# Mutating a minibinder against a stage 0 sporulation protein A homolog

A lone tyrosine sits on a helix in the binding site of our target, the stage 0 sporulation protein A homolog from a Lachnospiraceae bacterium. The site continues across a strand bearing an aspartate to a helix where arginines mix with hydrophobic residues.

Target sequence: MRHVLIADDMPTILEQAREIIGDRYRVTAATSGEEILATAQNGDPDVILLDMYLDQTDTTEVLKELKSNDATKTIPVIMTASDASVMEISRYYKAGACDFMKKPFVENILFRRIEVACALKEAGLYDLI

Starting minibinder, 82 residues: MSEFYKNFSVEELENILDELIREGASPEDIIEAQKFRRRMIKNEAAYRETKDPKERKRIRKRAKKQVKKFEKHLEEFYKRKQ

Structure prediction before any mutation:
């Protein structure tokens, strides 16, 4: 069973994601940069959903650390937010994000975006992950 | 929006993947749309950051080529669906 790490501190977002994908994916939550890095470094997640505005966290730096570590750099990271500017999205793509997705989640879109991210990793398309 | 985005606004770029998913596009088609959306967002950001007319012209030319390539991809997708 594939593993999705969701880095978001809003309980309603975590509940929604577990309802949508919890039957097909193991879902782990993290609410701090330290937790994200520790969980990812163990090599467990196949995909990370990373909230752009995680409280008291520089998520750009978290993403850069993930992409600079051999143990975690091949894990696709999808950035999430309720809203984001073109400049913010571009900054995260430059830092190594695979994709951006709006919150709240829409069921088949969430499921498909995770599947595409996993397929990119499996195909070795690392310029996109 | 600027002239090089006249067929694809930022909002339309965000919606491209969602629309193709609703249309039943293959993983390959979705990946190409994701590549295109990523490139166009980067082009828009670069365009907004520079005031150099030569650099803006270079970005616009690159964006127009990428739009043409993706429009051809969409034409082929919809031809397969009839």

All structures and binding effects here are computed, not measured. Each trial applies script-chosen mutations to the best design so far. Mutations always belong to the binder, and residues numbered 82 or higher in this text belong to the target.

## Trial 1: E49D

Glu49, on binder helix 2, rests against target Met87. Versus the starting design, E49D is predicted to bind worse. Aspartate keeps the charge but holds no steady contact, probably because it is one carbon shorter.

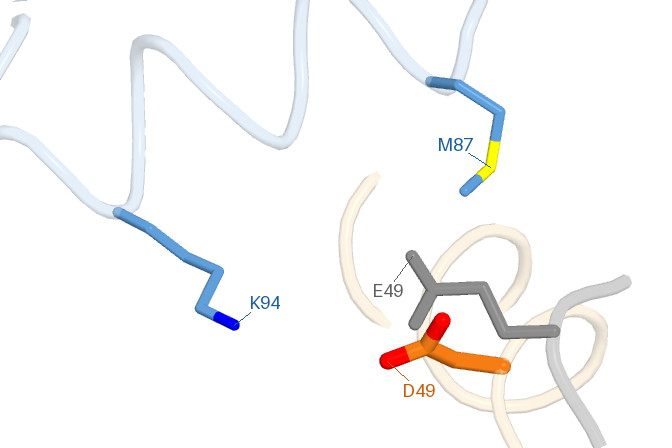
E49D, with the old side chain in gray, the new one in orange, and target Met87 and Lys94 in blue. Only one of the repeated predictions is pictured each time, with dashes for its possible hydrogen bonds; the discussion ignores those that don't recur across predictions.

## Trial 2: P27D

Pro27, early in helix 2, lies against target Arg112. According to the structural model, P27D greatly increases binding. Asp27 forms a salt bridge with Arg112, and this charge pairing likely explains the gain. Elsewhere, binder Ile31 reaches Val116, while Gln34 loses its hydrogen bond to the Cys98 backbone. P27D is carried forward.

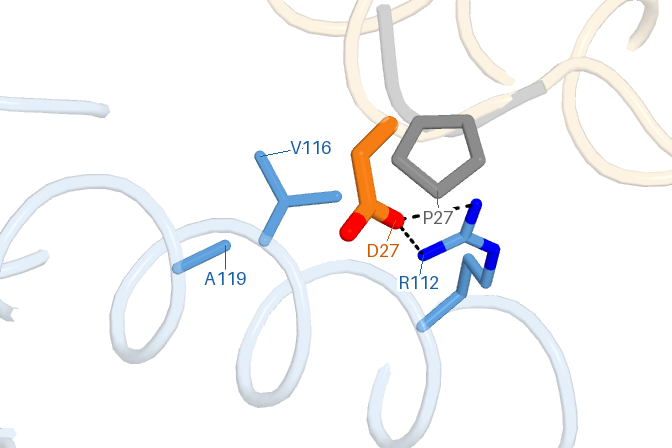
P27D with target Arg112, Val116 and Ala119.

## Trial 3: A45L

Ala45 in helix 2 touches target Met87. Relative to the best design so far, A45L is predicted to disfavor complex formation. Leucine only grazes Met87, Ser90 and Lys94, and binder Glu49 loses Met87, suggesting that a small residue lets this end of the helix sit closer.

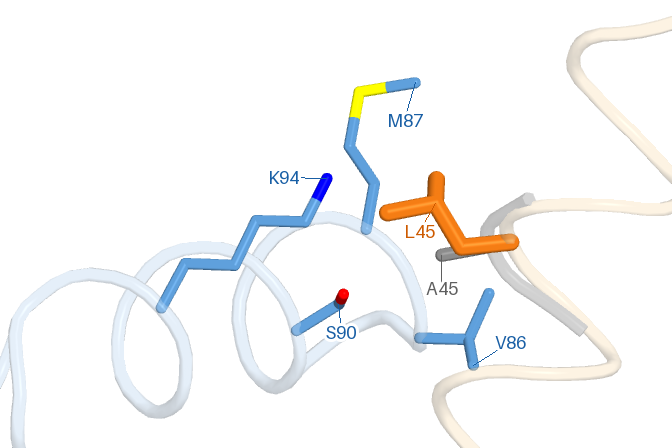
A45L with target Val86, Met87, Ser90 and Lys94.

## Trial 4: V10A/L17Q

In helix 1, Val10 contacts target Val86, and Leu17 contacts Arg113. Were the binder to take on V10A/L17Q, the expected result would be little change in binding. Ala10 loses its contact, Gln17 still meets Arg113, and binder Gln34 picks up Cys98 and Asp99. Neither original side chain appears essential.

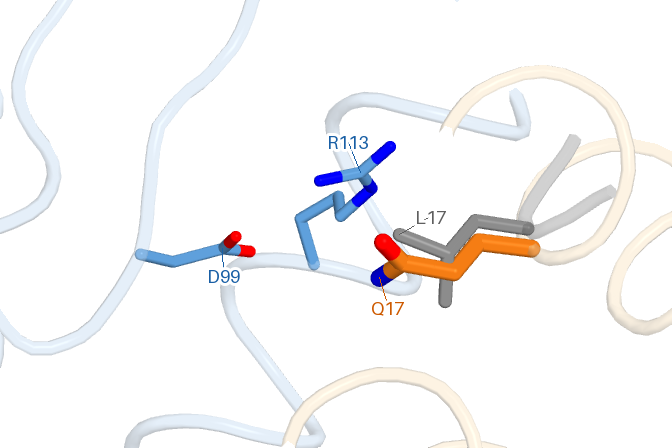
L17Q with target Asp99 and Arg113.

## Trial 5: V10L/I30F

Val10 touches target Val86, while Ile30 in helix 2 leans on Arg112 and Val116. The computed call for V10L/I30F is that binding is roughly flat. Leu10 keeps Val86, and Phe30 sits against Arg113 and Val116. The binder's Ser26 backbone gains a hydrogen bond to Arg112 as Ile21 loses Arg113, so the changes may cancel.

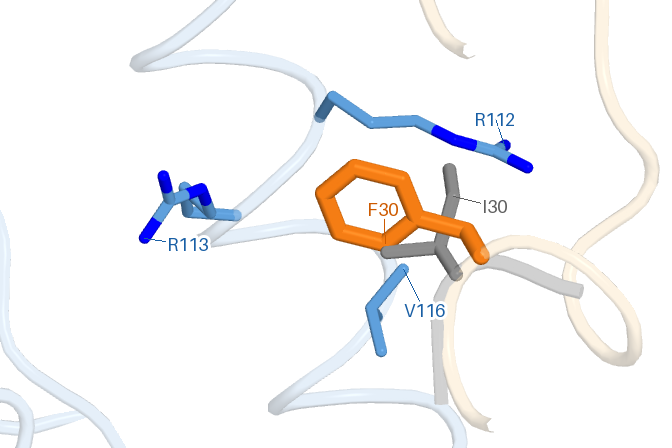
I30F with target Arg112, Arg113 and Val116.

## Trial 6: I30W

The same Ile30, against target Arg112 and Val116, now becomes tryptophan. For this variant, predicted affinity falls sharply. Trp30 touches Arg112, Arg113 and Val116, and its neighbors change as they do with phenylalanine, so the contacts do not explain the drop. The larger ring may exceed the available room.

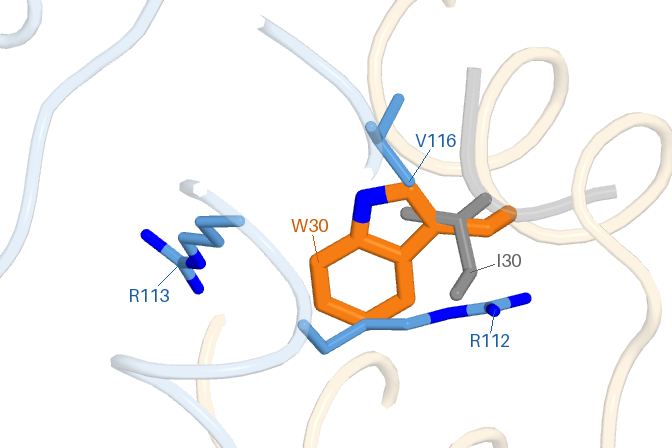
I30W with target Arg112, Arg113 and Val116.

## Trial 7: E44Q

Glu44 in helix 2 lies against target Val86. Versus the best design so far, E44Q is predicted to bind about equally well. Glutamine preserves that contact, which apparently needs no charge.

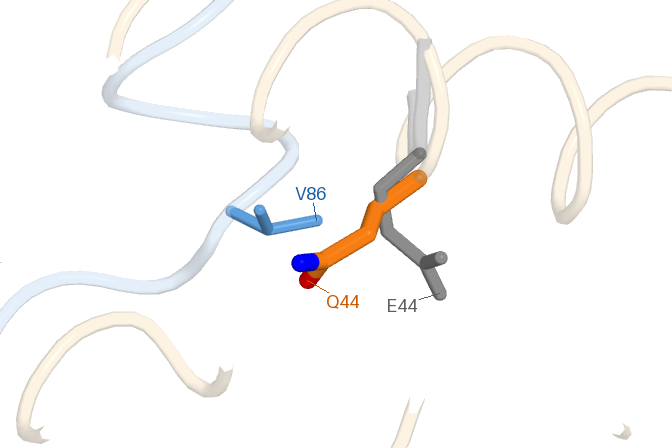
E44Q with target Val86.

## Trial 8: R37L

Arg37 in helix 2 forms a salt bridge with target Asp99 and hydrogen bonds with Tyr93 and the Phe100 backbone, close to the like-charged Arg113. According to the model, R37L leaves binding essentially unaffected. Leucine makes no lasting contact, so relief from repulsion may offset the lost polar interactions.

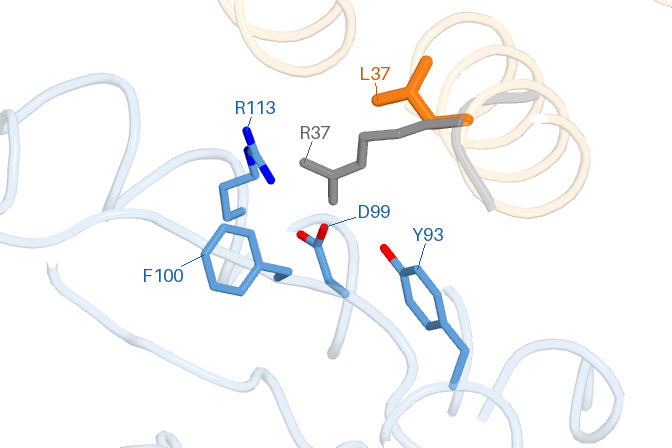
R37L with target Tyr93, Asp99, Phe100 and Arg113.

## Trial 9: Q34E

Gln34 in helix 2 hydrogen-bonds to target Asp99. In the prediction, Q34E seems to disfavor complex formation. Glu34 gains a salt bridge to Arg113 but puts a negative charge beside Asp99 in place of a hydrogen bond donor. That cost probably outweighs the new pairing.

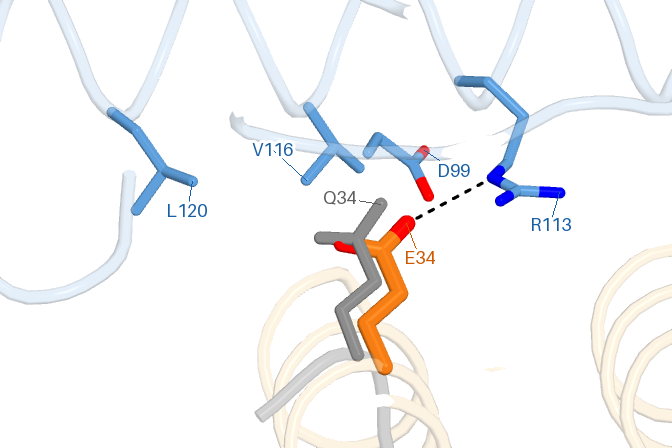
Q34E with target Asp99, Arg113, Val116 and Leu120.

## Trial 10: R37K

Arg37 still engages target Tyr93, Asp99 and Phe100, near Arg113. Were the binder to take on R37K, the predicted result would be improved binding. Lysine keeps the Asp99 salt bridge and the Phe100 backbone hydrogen bond, loses Tyr93, and remains near Arg113. These contacts do not explain the gain, though a smaller charged group may fit more easily. R37K joins P27D.

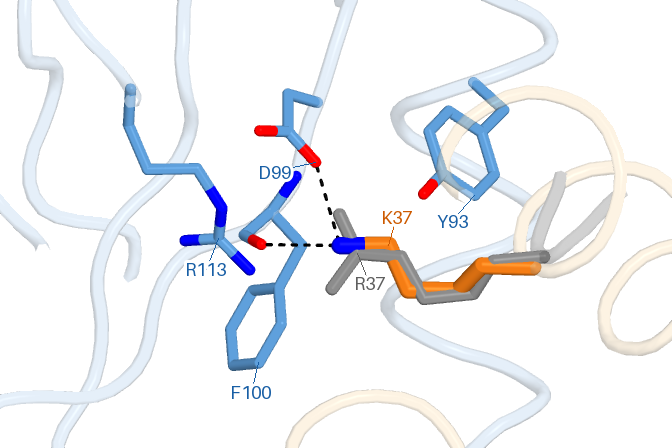
R37K with target Tyr93, Asp99, Phe100 and Arg113.

## Trial 11: I41D

Ile41 in helix 2 nestles among target Val86, Ile89, Ser90 and Tyr93. For I41D, the computed call is that binding is far down. The complex cannot be modelled reliably, so its contacts are unknown. Burying a charge in this largely hydrophobic patch is the likely problem.

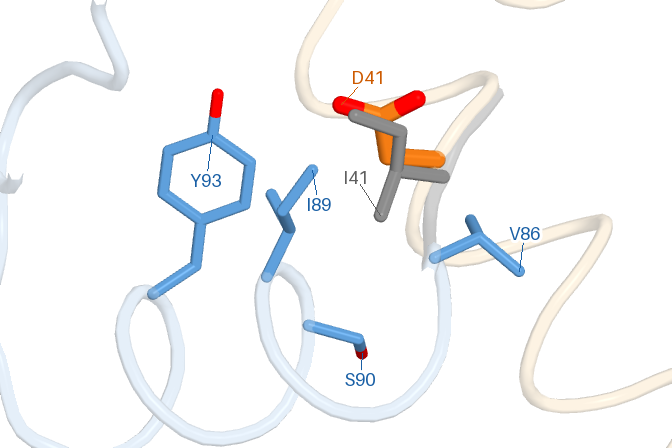
I41D with target Val86, Ile89, Ser90 and Tyr93.

## Trial 12: M1T

Met1, in the binder's opening loop, has no stable contact with the target. For the M1T variant, predicted affinity stays about level. Threonine also lacks a partner, as fits a position outside the interface.

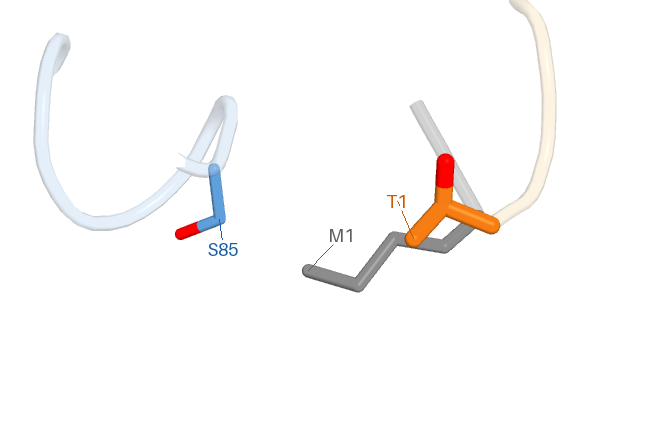
M1T with target Ser85.

## Trial 13: E11W/K37M

Glu11 in helix 1 pairs with target Lys102, while Lys37 engages Asp99 and the Phe100 backbone. Versus the best design so far, E11W/K37M is predicted to bind about as well. Trp11 lies against Asp83, Phe100 and Lys102, and binder Phe8 reaches Val86, while Met37 merely brushes Tyr93. New packing may balance the lost salt bridges, but the two effects cannot be separated.

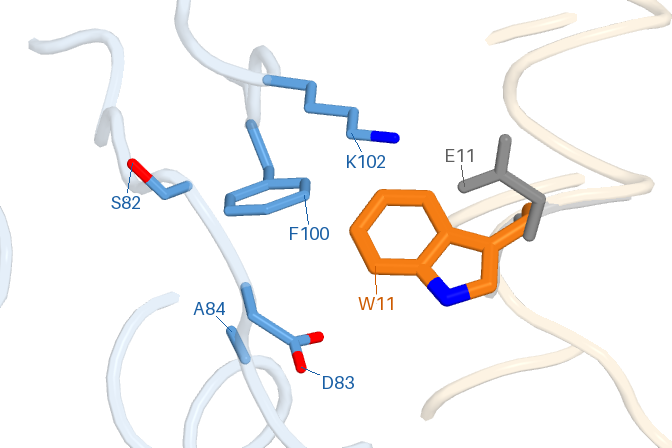
E11W with target Asp83, Phe100 and Lys102.

## Trial 14: A25V/E44Q

Ala25, in the loop between helices 1 and 2, hydrogen-bonds through its backbone to target Arg112, and Glu44 touches Val86. According to the model, A25V/E44Q decreases binding. Both contacts survive, so they offer no explanation. Because E44Q alone is neutral in an earlier design, suspicion falls on valine, whose branched side chain may strain the loop.

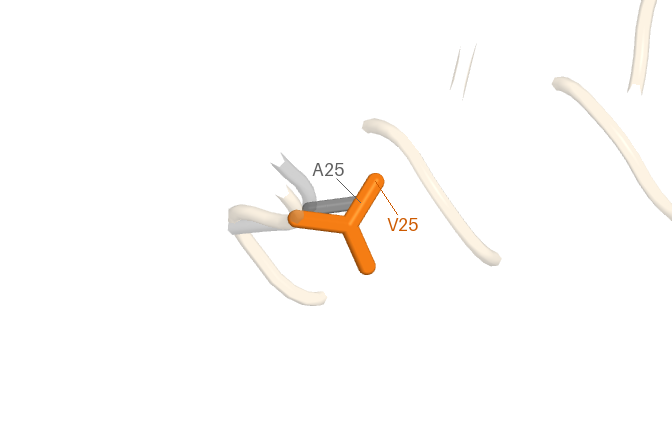
A25V, with no target residue near enough to be drawn.

## Trial 15: R38K/K42L

In helix 2, Arg38 rests on target Tyr93 and Ile129 and hydrogen-bonds to the backbones of Ala97 and Ile129; Lys42 also touches Tyr93. Relative to the best design so far, R38K/K42L is predicted to favor complex formation. Lys38 retains all but the Ala97 bond, and Leu42 settles against Ser90 and Lys94. Binder Ile31 and Lys35 now reach Ile129, and Ile30 meets Arg112. Closer packing along the helix may be responsible, though neither mutation can be credited alone. Both are carried forward.

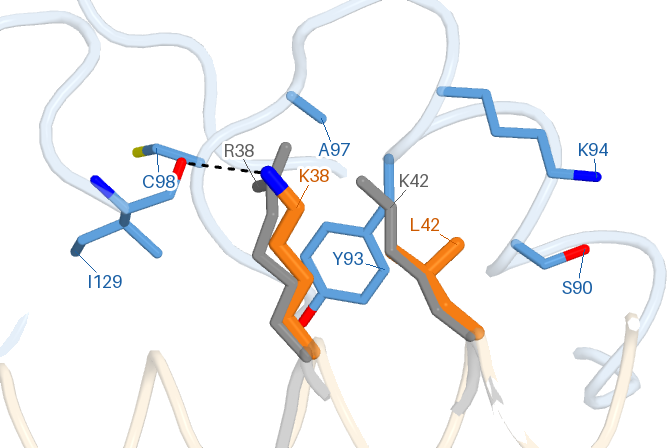
R38K/K42L with target Ser90, Tyr93, Lys94, Ala97 and Ile129.

## Trial 16: I41V

Ile41 now contacts target Ile89, Ser90 and Tyr93. Were the binder to adopt I41V, little change in binding would be expected. Valine keeps these partners and adds Val86, suggesting that a slightly smaller hydrophobic residue still satisfies the patch.

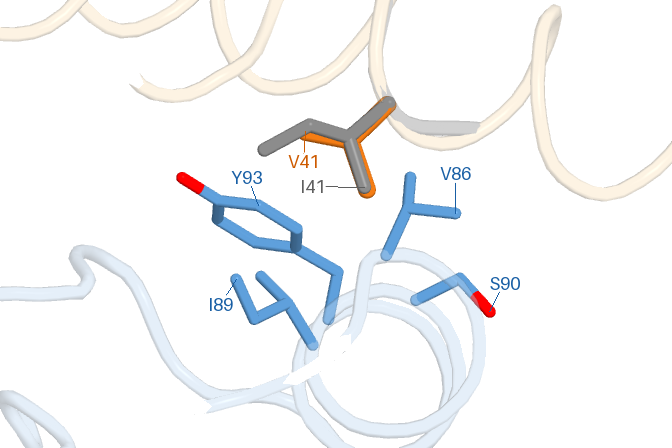
I41V with target Val86, Ile89, Ser90 and Tyr93.

## Trial 17: E14Q/R22T

In helix 1, Glu14 pairs with target Arg113 but lies near the like-charged Asp99, and Arg22 has no steady partner. The computed call for E14Q/R22T is that binding is about flat. Gln14 rests on Phe100 and hydrogen-bonds to its backbone, while Thr22 skims Asn108 and Ile109. Removing both an attraction and a repulsion may be an even trade.

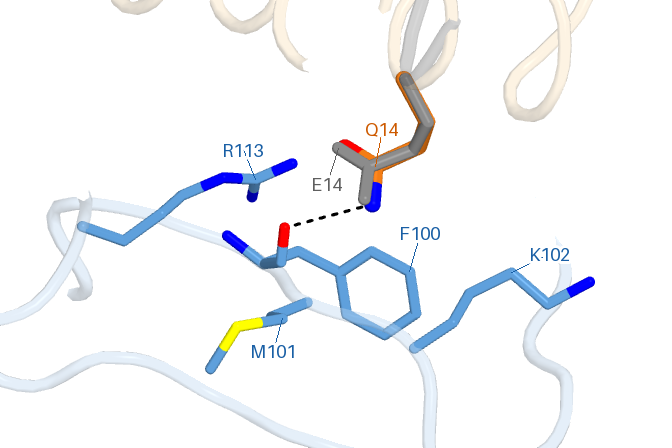
E14Q with target Phe100, Met101, Lys102 and Arg113.

## Trial 18: R48Y

Arg48 in helix 2 lies against target Met87. For the R48Y variant, modelled affinity stays roughly level. Tyrosine makes only glancing contact with Met87, so close packing here appears dispensable.

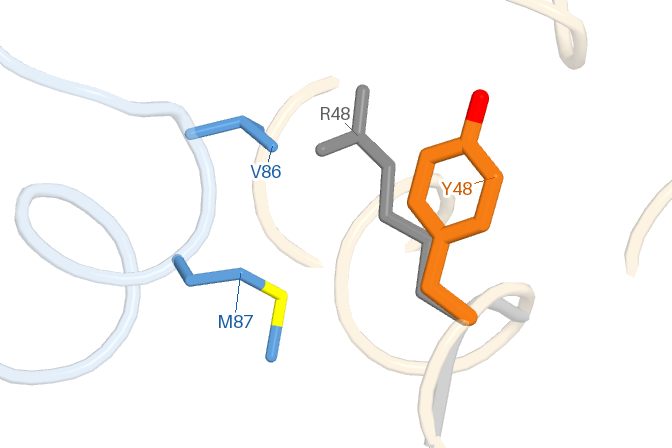
R48Y with target Val86 and Met87.

## Trial 19: E14K/A25G

Glu14 pairs with target Arg113 near Asp99, and the Ala25 backbone bonds to Arg112. Versus the best design so far, E14K/A25G is predicted to bind about equally well. Lys14 forms a salt bridge with Asp83, hydrogen-bonds to the Ala84 backbone and touches Ile89 and Lys102, while Gly25 keeps its bond. Packing lost at binder Val10, Ile30 and Ile31 may cancel the gains.

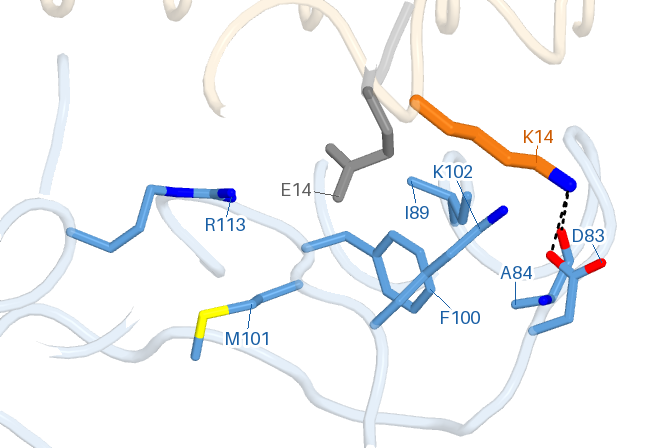
E14K with target Asp83, Ala84, Ile89, Lys102 and Arg113.

## The final design: P27D/R37K/R38K/K42L

The overall best design is predicted to bind far better than the start, and its interface is modelled with confidence.

Final sequence: MSEFYKNFSVEELENILDELIREGASDEDIIEAQKFKKRMILNEAAYRETKDPKERKRIRKRAKKQVKKFEKHLEEFYKRKQ

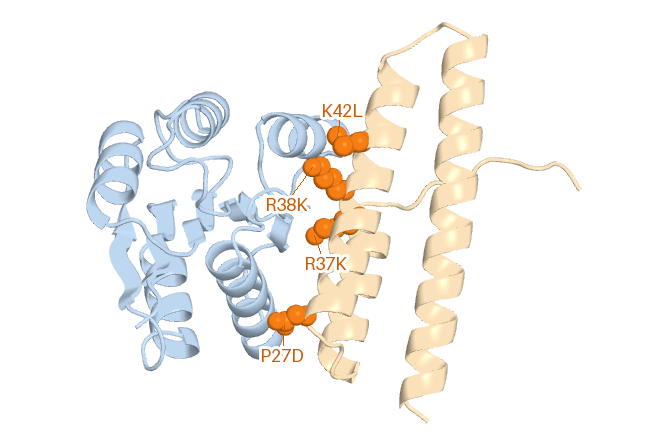
The final complex, with the target in pale blue, the binder in pale orange and the mutated side chains as orange spheres.

## What this target wants from a binder

The predictions favor an interface carried mainly by helix 2. They favor aspartate at binder position 27 to meet target Arg112, and isoleucine or valine at 41 against the patch around Ile89 and Tyr93. Near target Asp99, they prefer neutral glutamine at 34 and lysine over arginine at 37. Lys38 and Leu42 are favored as a pair. Position 30 suits isoleucine and appears to tolerate phenylalanine, while alanine at 45 and glutamate at 49 suit target Met87. Helix 1 and positions 44 and 48 are more permissive, at least in the combinations tried.

The predictions argue most strongly against aspartate at 41 and tryptophan at 30. They also disfavor glutamate at 34, bulky leucine at 45, the shorter acid at 49 and, probably, valine at loop position 25.